The target is a 5'-deoxynucleotidase from the Parcubacteria group. Its site spans several helices and neighbouring loops, mixing hydrophobic side chains with charged and polar ones.

Target sequence: MKKPDIERVAEFMRLLHAFQSVERVIPAPNLTRKENDVEHSYTLTMFCWYLNDALELGLNKNKLLEYGLVHDFVEVYAGDTYVFDQERKETKHQREEEARIRIAAEFPEFKSLHKAIERYESQGDPEAMFVYVVDKLVPMVTNYLQNGHSWKEMNVQHEELFALKRRTIKNHEQVRELLEQLIQEIEPRWNDFFNT

Starting design, an 89-residue minibinder: KKKSRLQELYEKDINAFLKEVARLVKKFVGAEALKRFKTMVVAFNLTPKEVVQLTISLFESALKKGGGDKDFKEALEDFKEFDNSGVIN

Predicted structure:
């Protein structure tokens, strides 16, 4: 079994730097720049760890940390492509699958990474399901703290957003309760957070 | 027993499925709703299941405001059935 040398270590660092360069659509909190995938992944991971402890869910911490760190890792190569992007012919799914295969080919020695990505994508255990729903809640909390900055910029309507999030999160009782508390904070003053 | 058109498209060609969903949003809710739909799909990096859930939300809002014909109501029920089927994730 070959141990990595410094050049191999540096190559993995280059991959991490590439991941840090992936910008999300939503701006970073309190800033004029876009949030990057590293910042999002760290935030999600810490929230999953916090909520698992604070709500006493008893989920496996190692799985939560792995899933949070890796859930968007394929975006290092796949980028952000949707069916409505007329500049690209490949589907988002095809690009993400190609990215996963590429990462596995480039770093075959990081076996636990590839297993974690596959397990998360399968959504077959409670930890993956939990990370998924927390990932849907986190942007709501960020936008709430930003007084709806991104919601206003994108001209998102509150009724459509709330309905979407209620459907997305409906199957996780504890996270759904947090979503409802947040909506109760926003809805009486919705025009403070959304365009009229 | 019989697979819906949505299920057949999803299983065969995810790209065609997403284009059909967008077509139905424009057809039944309108061009402005399609614009909001595309913005949310991109900005929130929605999965195909979440795209279906967003579509349901848009359809329900539109029906409440102005009602809809038989085709619109049937389309909404098709999306709800597909969302609950366990086929899409």
């Amino acid at each position: 079994m070959k141990k990595p040398d410094i050049e191999r270590v540096a190559e993995f660092m280059r991959l991490l730097h590439a991941f840090q360069s992936v910008e999300r659509v939503i701006p970073a909190p309190n800033l004029t720049r876009k949030e990057n995938d590293v910042e999002h992944s760290y935030t999600l991971t810490m929230f999953c760890w916090y909520l698992n402890d604070a709500l006493e869910l008893g989920l496996n911490k190692n799985k939560l940390l792995e899933y949070g760190l890796v859930h968007d890792f394929v975006e290092v190569y796949a980028g952000d492509t949707y069916v409505f992007d007329q500049e690209r012919k490949e589907t988002k799914h095809q690009r993400e699958e190609e990215a996963r295969i590429r990462i596995a080919a480039e770093f075959p020695e990081f076996k636990s990474l590839h297993k974690a990505i596959e397990r998360y994508e399968s959504q077959g255990d409670p930890e993956a399901m939990f990370v998924y729903v927390v990932d849907k809640l986190v942007p709501m909390v960020t936008n709430y703290l930003q007084n709806g900055h991104s919601w206003k910029e994108m001209n998102v309507q509150h009724e459509e957003l709330f309905a979407l999030k209620r459907r997305t999160i409906k199957n996780h009782e504890q996270v759904r309760e947090l979503l409802e508390q947040l909506i109760q904070e926003i809805e009486p003053r919705w025009n403070d957070f959304f365009n009229t | 027993k019989k697979k819906s058109r949505l299920q057949e498209l999803y299983e065969k060609d995810i790209n065609a499925f997403l284009k059909e969903v967008a077509r139905l949003v424009k057809k039944f809710v309108g061009a402005e709703a399609l614009k909001r739909f595309k913005t949310m799909v991109v900005a929130f990096n929605l999965t195909p299941k979440e795209v279906v859930q967003l579509t349901i939300s848009l359809f329900e809002s539109a029906l409440k405001k102005g009602g809809g014909d038989k085709d619109f109501k049937e389309a909404l029920e098709d999306f709800k059935e597909f969302d609950n089927s366990g086929v899409i994730n």

All structures and binding outcomes here are computed predictions, with no affinity measurements behind them. Each trial makes its substitutions in the binder and is compared with the baseline, the best design so far.

Trial 1 combines M to Y at position 40 with N to Y at position 84. M40 packs against the target's V156 and L161, while N84 only grazes its K170. When both go into the binder, predicted affinity holds. Y40 keeps V156, loses L161 and hydrogen bonds to the target's E160 and the backbone of Q157; Y84 finds no lasting partner. The polar gains may offset the lost packing. Neither substitution is kept.

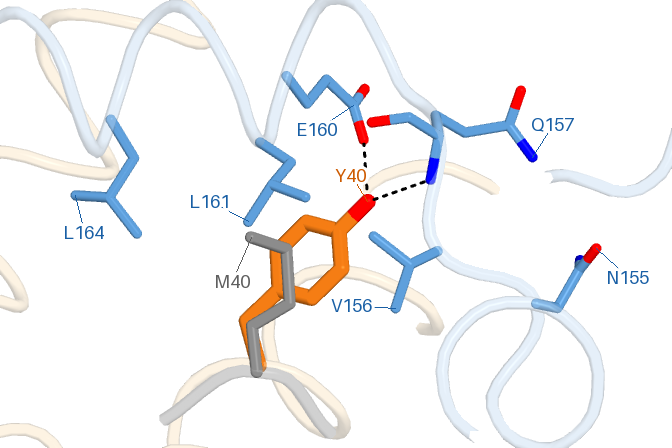
M to Y at position 40 near the target's V156, Q157, E160 and L161, with the old side chain gray, the new one orange and target residues blue. Only one of the repeated predictions is pictured each time, with dashes for its possible hydrogen bonds; some don't hold up in repeat predictions, and the text doesn't count them.

Trial 2 pairs V to K at position 41 with E to M at position 50. V41 rests on the target's F84, and E50 hydrogen bonds to its Y132 and forms a salt bridge with its K136. In the computation, the pair is predicted to weaken binding greatly. No reliable complex emerges. Placing charge against an aromatic ring and removing a charged partner could each be costly, but their effects cannot be separated. Both are discarded.

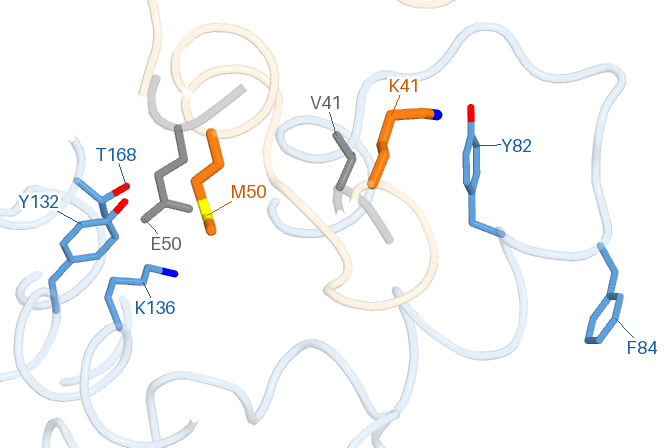
V to K at position 41 and E to M at position 50, with the target's Y82, F84, Y132 and K136.

Trial 3 changes L to M at position 54, where leucine packs against the target's L164. According to the model, this decreases binding. M54 still meets L164, and the binder's F44 gains contact with the target's P139, so the contacts do not explain the decline. Branched leucine may simply fit better than flexible methionine, and it stays.

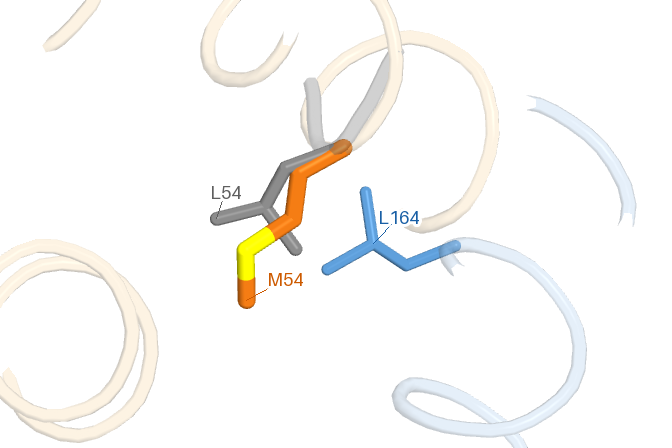
L to M at position 54 beside the target's L164.

Trial 4 changes T to G at position 47, a loop residue with no persistent target contact. With glycine in place, predicted affinity is about the same. G47 just brushes the target's V83 and K92, suggesting that the threonine side chain contributes little. The baseline stands.

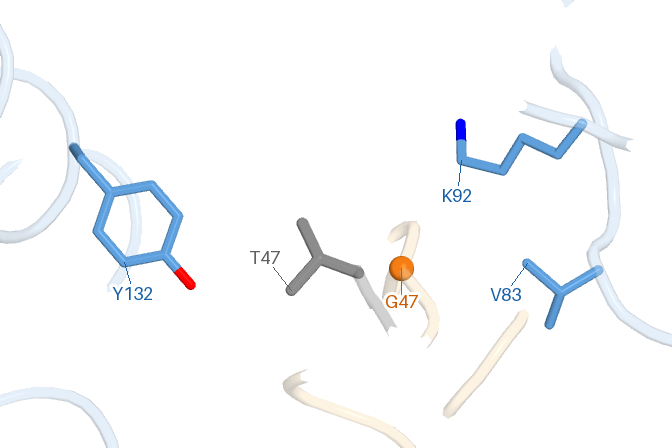
T to G at position 47 near the target's V83, K92 and Y132.

Trial 5 combines N to H at position 15 with A to F at position 22. N15 lightly touches the target's V83, and A22 lies against its F84. Together they are predicted to weaken binding sharply, and the model cannot place the binder with confidence. Phenylalanine may overfill the space alanine occupies, although histidine could also contribute. Neither is carried forward.

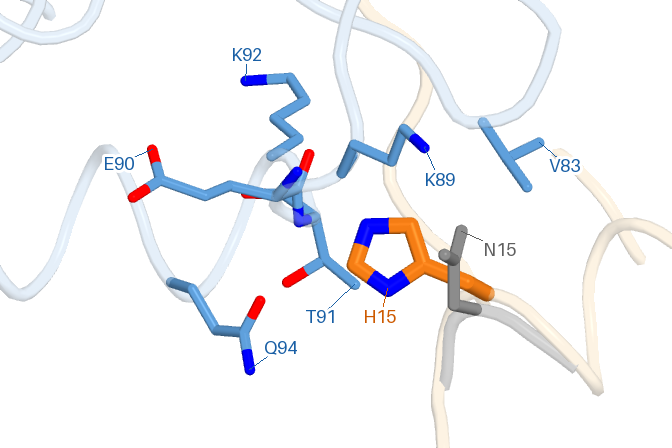
N to H at position 15, with the variant laid onto the earlier design's pose near the target's V83, E90, T91 and K92.

Trial 6 pairs A to W at position 22 with A to R at position 43. The first alanine contacts the target's F84, the second its V25 and M154. According to the model, binding decreases steeply, leaving no dependable arrangement to inspect. Crowding is plausible at either position, and both large rings tried at 22 accompany a severe loss, though neither is tested alone. The alanines remain.

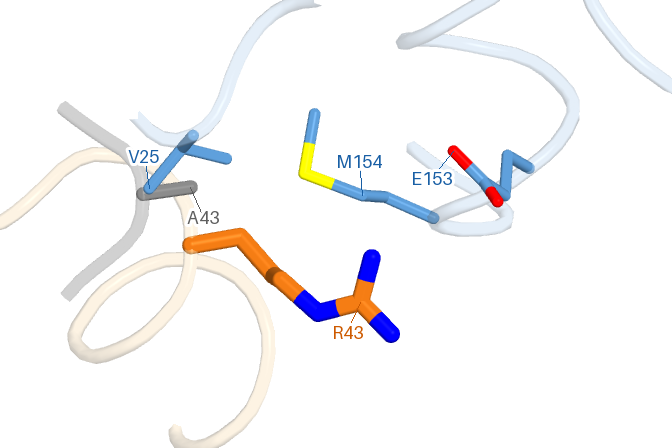
A to R at position 43 beside the target's V25, E153 and M154.

Trial 7 changes R to A at position 36. The arginine lies along the target's Q157 and forms a salt bridge with its E160. When alanine replaces it, predicted affinity falls drastically, and the binder's placement becomes uncertain. This single substitution removes both reach and positive charge, suggesting that R36 anchors this part of the interface. Arginine is retained.

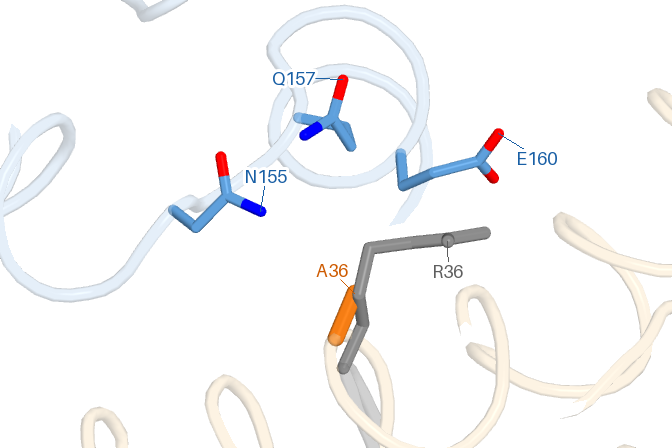
R to A at position 36 near the target's N155, Q157 and E160.

Trial 8 changes E to D at position 60, shortening a side chain that forms a salt bridge with the target's R167. This is predicted to leave binding essentially unchanged. D60 has no stable target contact, so the bridge appears dispensable, perhaps because water competes well for these charges. The baseline keeps E60.

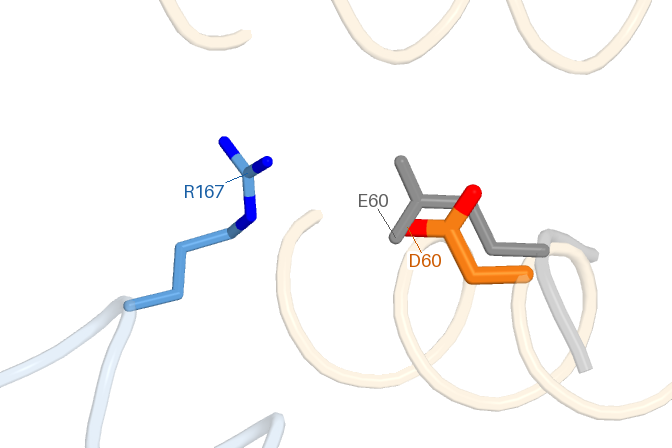
E to D at position 60 beside the target's R167.

Trial 9 combines K to V at position 19 with R to Q at position 36. K19 has no regular partner on the target, whereas R36 engages its Q157 and E160. According to the model, the pair greatly decreases binding, and no trustworthy complex forms. Glutamine is polar but, like alanine, cannot make the salt bridge. That fits a need for positive charge at 36, although V19 may share responsibility. Both are dropped.

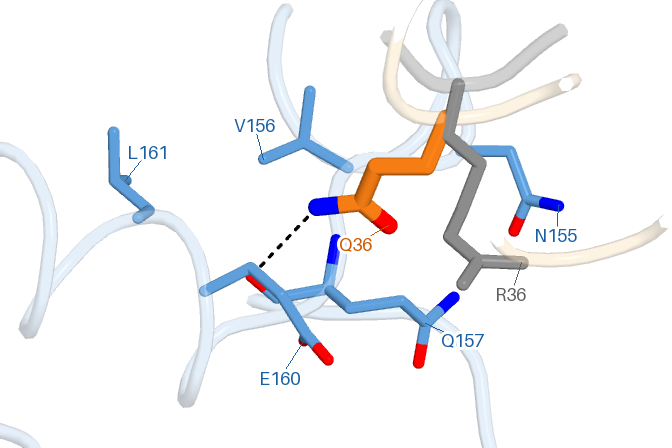
R to Q at position 36 near the target's V156, Q157, E160 and L161.

Trial 10 changes V to K at position 42, where valine packs against the target's Y82. With lysine in the binder, predicted affinity rises. K42 still contacts Y82, probably laying its hydrocarbon stretch along the ring while its charge stays wet. Elsewhere, the binder's P48 meets the target's V83, and its S57 gains packing with L164 and a hydrogen bond to the backbone of E160, suggesting a subtly better seating. K42 enters the baseline.

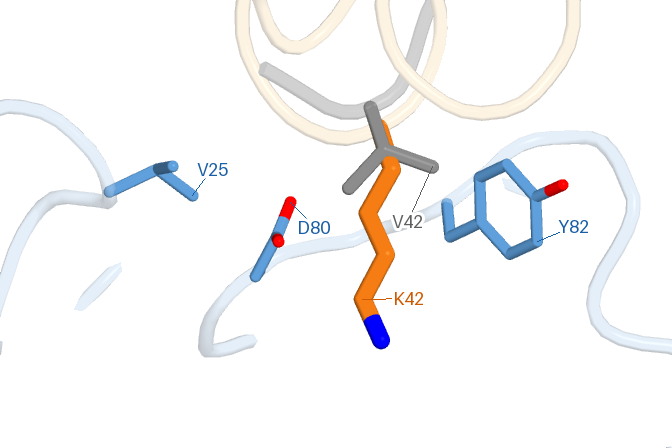
V to K at position 42 with the target's V25, D80 and Y82.

Trial 11 changes K to F at position 38, where lysine in the current baseline only skims the target's Y82. The substitution is predicted to strengthen binding. F38 packs against the target's F84, and the binder's F44 gains contact with the target's L164. An aromatic ring likely suits this hydrophobic loop patch better than a mobile, charged chain. F38 is carried forward.

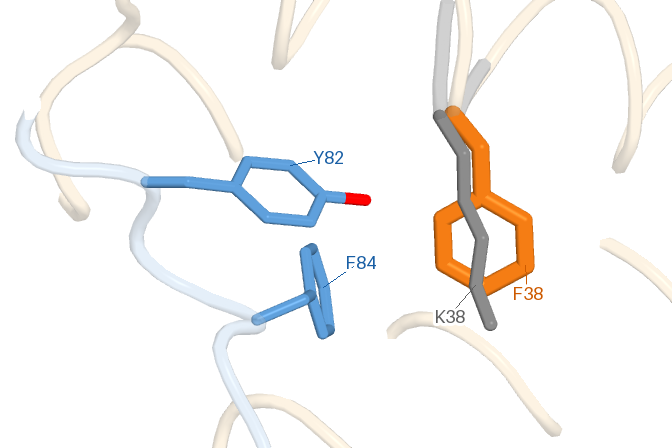
K to F at position 38 beside the target's Y82 and F84.

Trial 12 pairs S to A at position 57 with L to I at position 58. S57 contacts the target's A163 and L164, and L58 its E160. According to the model, the pair increases binding. Both new residues keep those partners; the binder's N84 gains a hydrogen bond to the target's K170, while its E60 loses the bridge to R167. Alanine favors helices and suits nonpolar neighbours, which may help, but neither substitution can be credited alone. Both join the baseline.

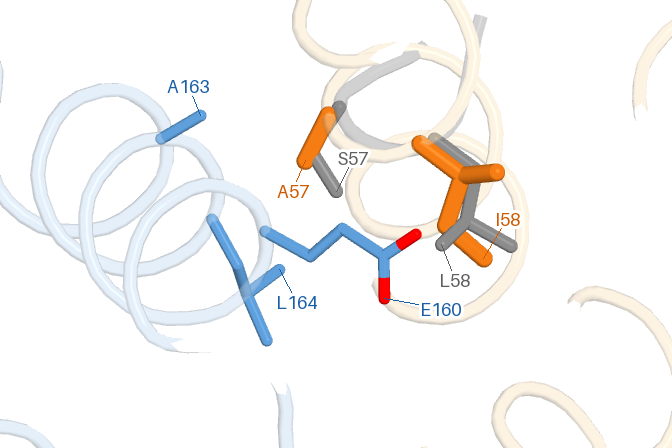
S to A at position 57 and L to I at position 58, with the target's E160, A163 and L164.

Trial 13 changes L to F at position 54, which sits against the target's L164. When phenylalanine goes in, predicted affinity falls sharply. F54 still touches L164, but the binder's T39 loses the target's M154, and its F44 loses L164. The ring probably disturbs the surrounding packing. Taken with the methionine result, this suggests that shape matters here beyond hydrophobicity. Leucine stays.

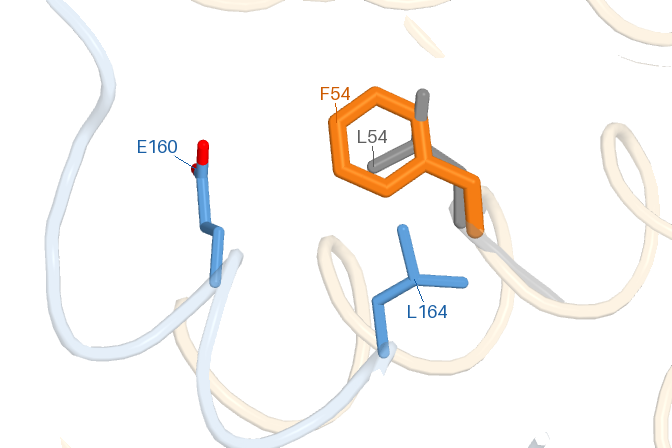
L to F at position 54 near the target's E160 and L164.

Trial 14 changes N to R at position 45, a loop residue that hydrogen bonds to the target's E75 and K92. Binding is predicted to stay about level. R45 forms salt bridges with the target's D37, E75 and D80 and a hydrogen bond to the backbone of E23, but approaches its positively charged R24. Repulsion and the cost of shedding water may cancel the gains. The baseline keeps asparagine.

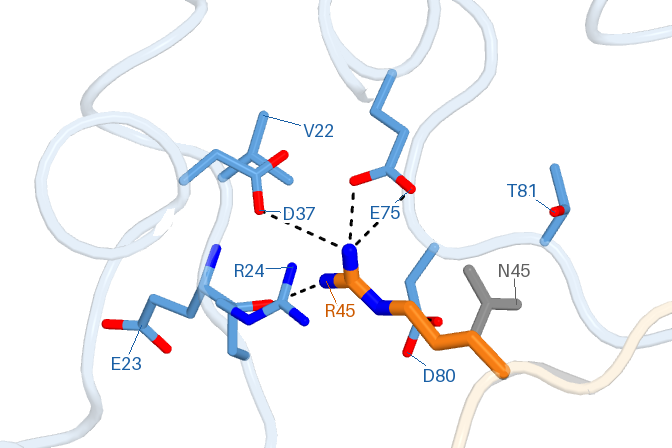
N to R at position 45 among the target's E23, R24, D37, E75 and D80.

Trial 15 changes I to K at position 88, near the binder's C-terminus and without a consistent target contact. According to the model, binding is largely unaffected. K88 finds no partner either, as expected for a position away from the interface. The substitution is not adopted.

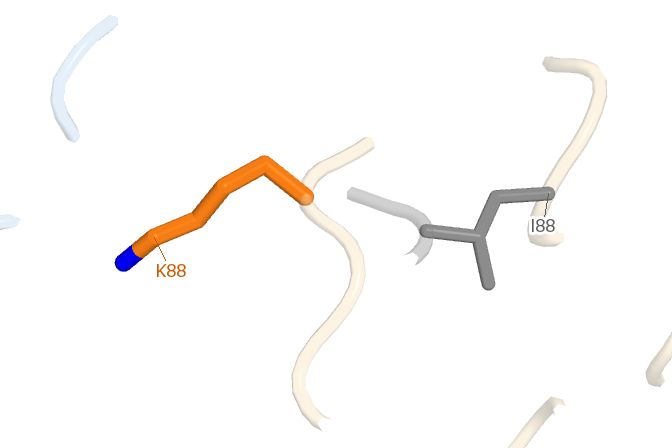
I to K at position 88, with the old binder laid onto the new pose and no target residue close enough to draw.

The best design is the baseline from trial 12, carrying F38, K42, A57 and I58. It is predicted to bind far better than the starting design, with a confidently modelled interface.

Final sequence: KKKSRLQELYEKDINAFLKEVARLVKKFVGAEALKRFFTMVKAFNLTPKEVVQLTIAIFESALKKGGGDKDFKEALEDFKEFDNSGVIN

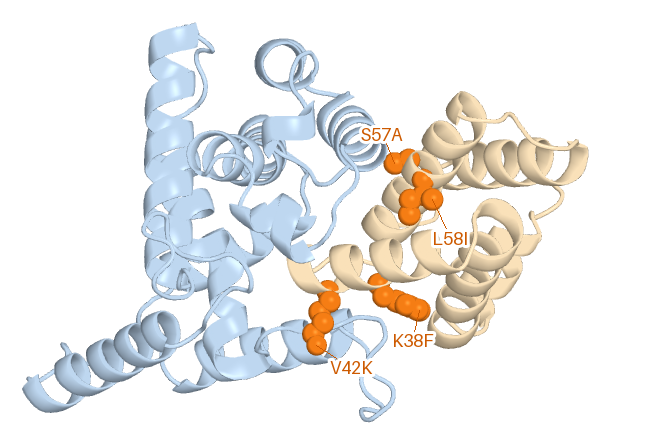
The whole final complex, with the target pale blue, the binder pale orange and side chains that differ from the start as orange spheres.

The predictions favor a binder that covers two hydrophobic patches. At the target's Y82, V83 and F84 loop, they favor an aromatic ring at binder position 38 and lysine at 42, alongside A22, F37 and V41. At the target's M154, L161, A163 and L164, they favor leucine over methionine or phenylalanine at 54, beside F44, with A57 and I58 supported as a pair.

Among polar contacts, the strongest case is for the binder's R36 facing the target's E160. Keeping the binder's E50 against Y132 and K136 is prudent, as is avoiding bulk at 22 and 43 or charge at 41, though that evidence comes only from paired substitutions. Salt bridges need individual judgment: losing one at position 60 or adding several at 45 changes predicted binding little, whereas removing the arginine at 36 is predicted to cost a great deal.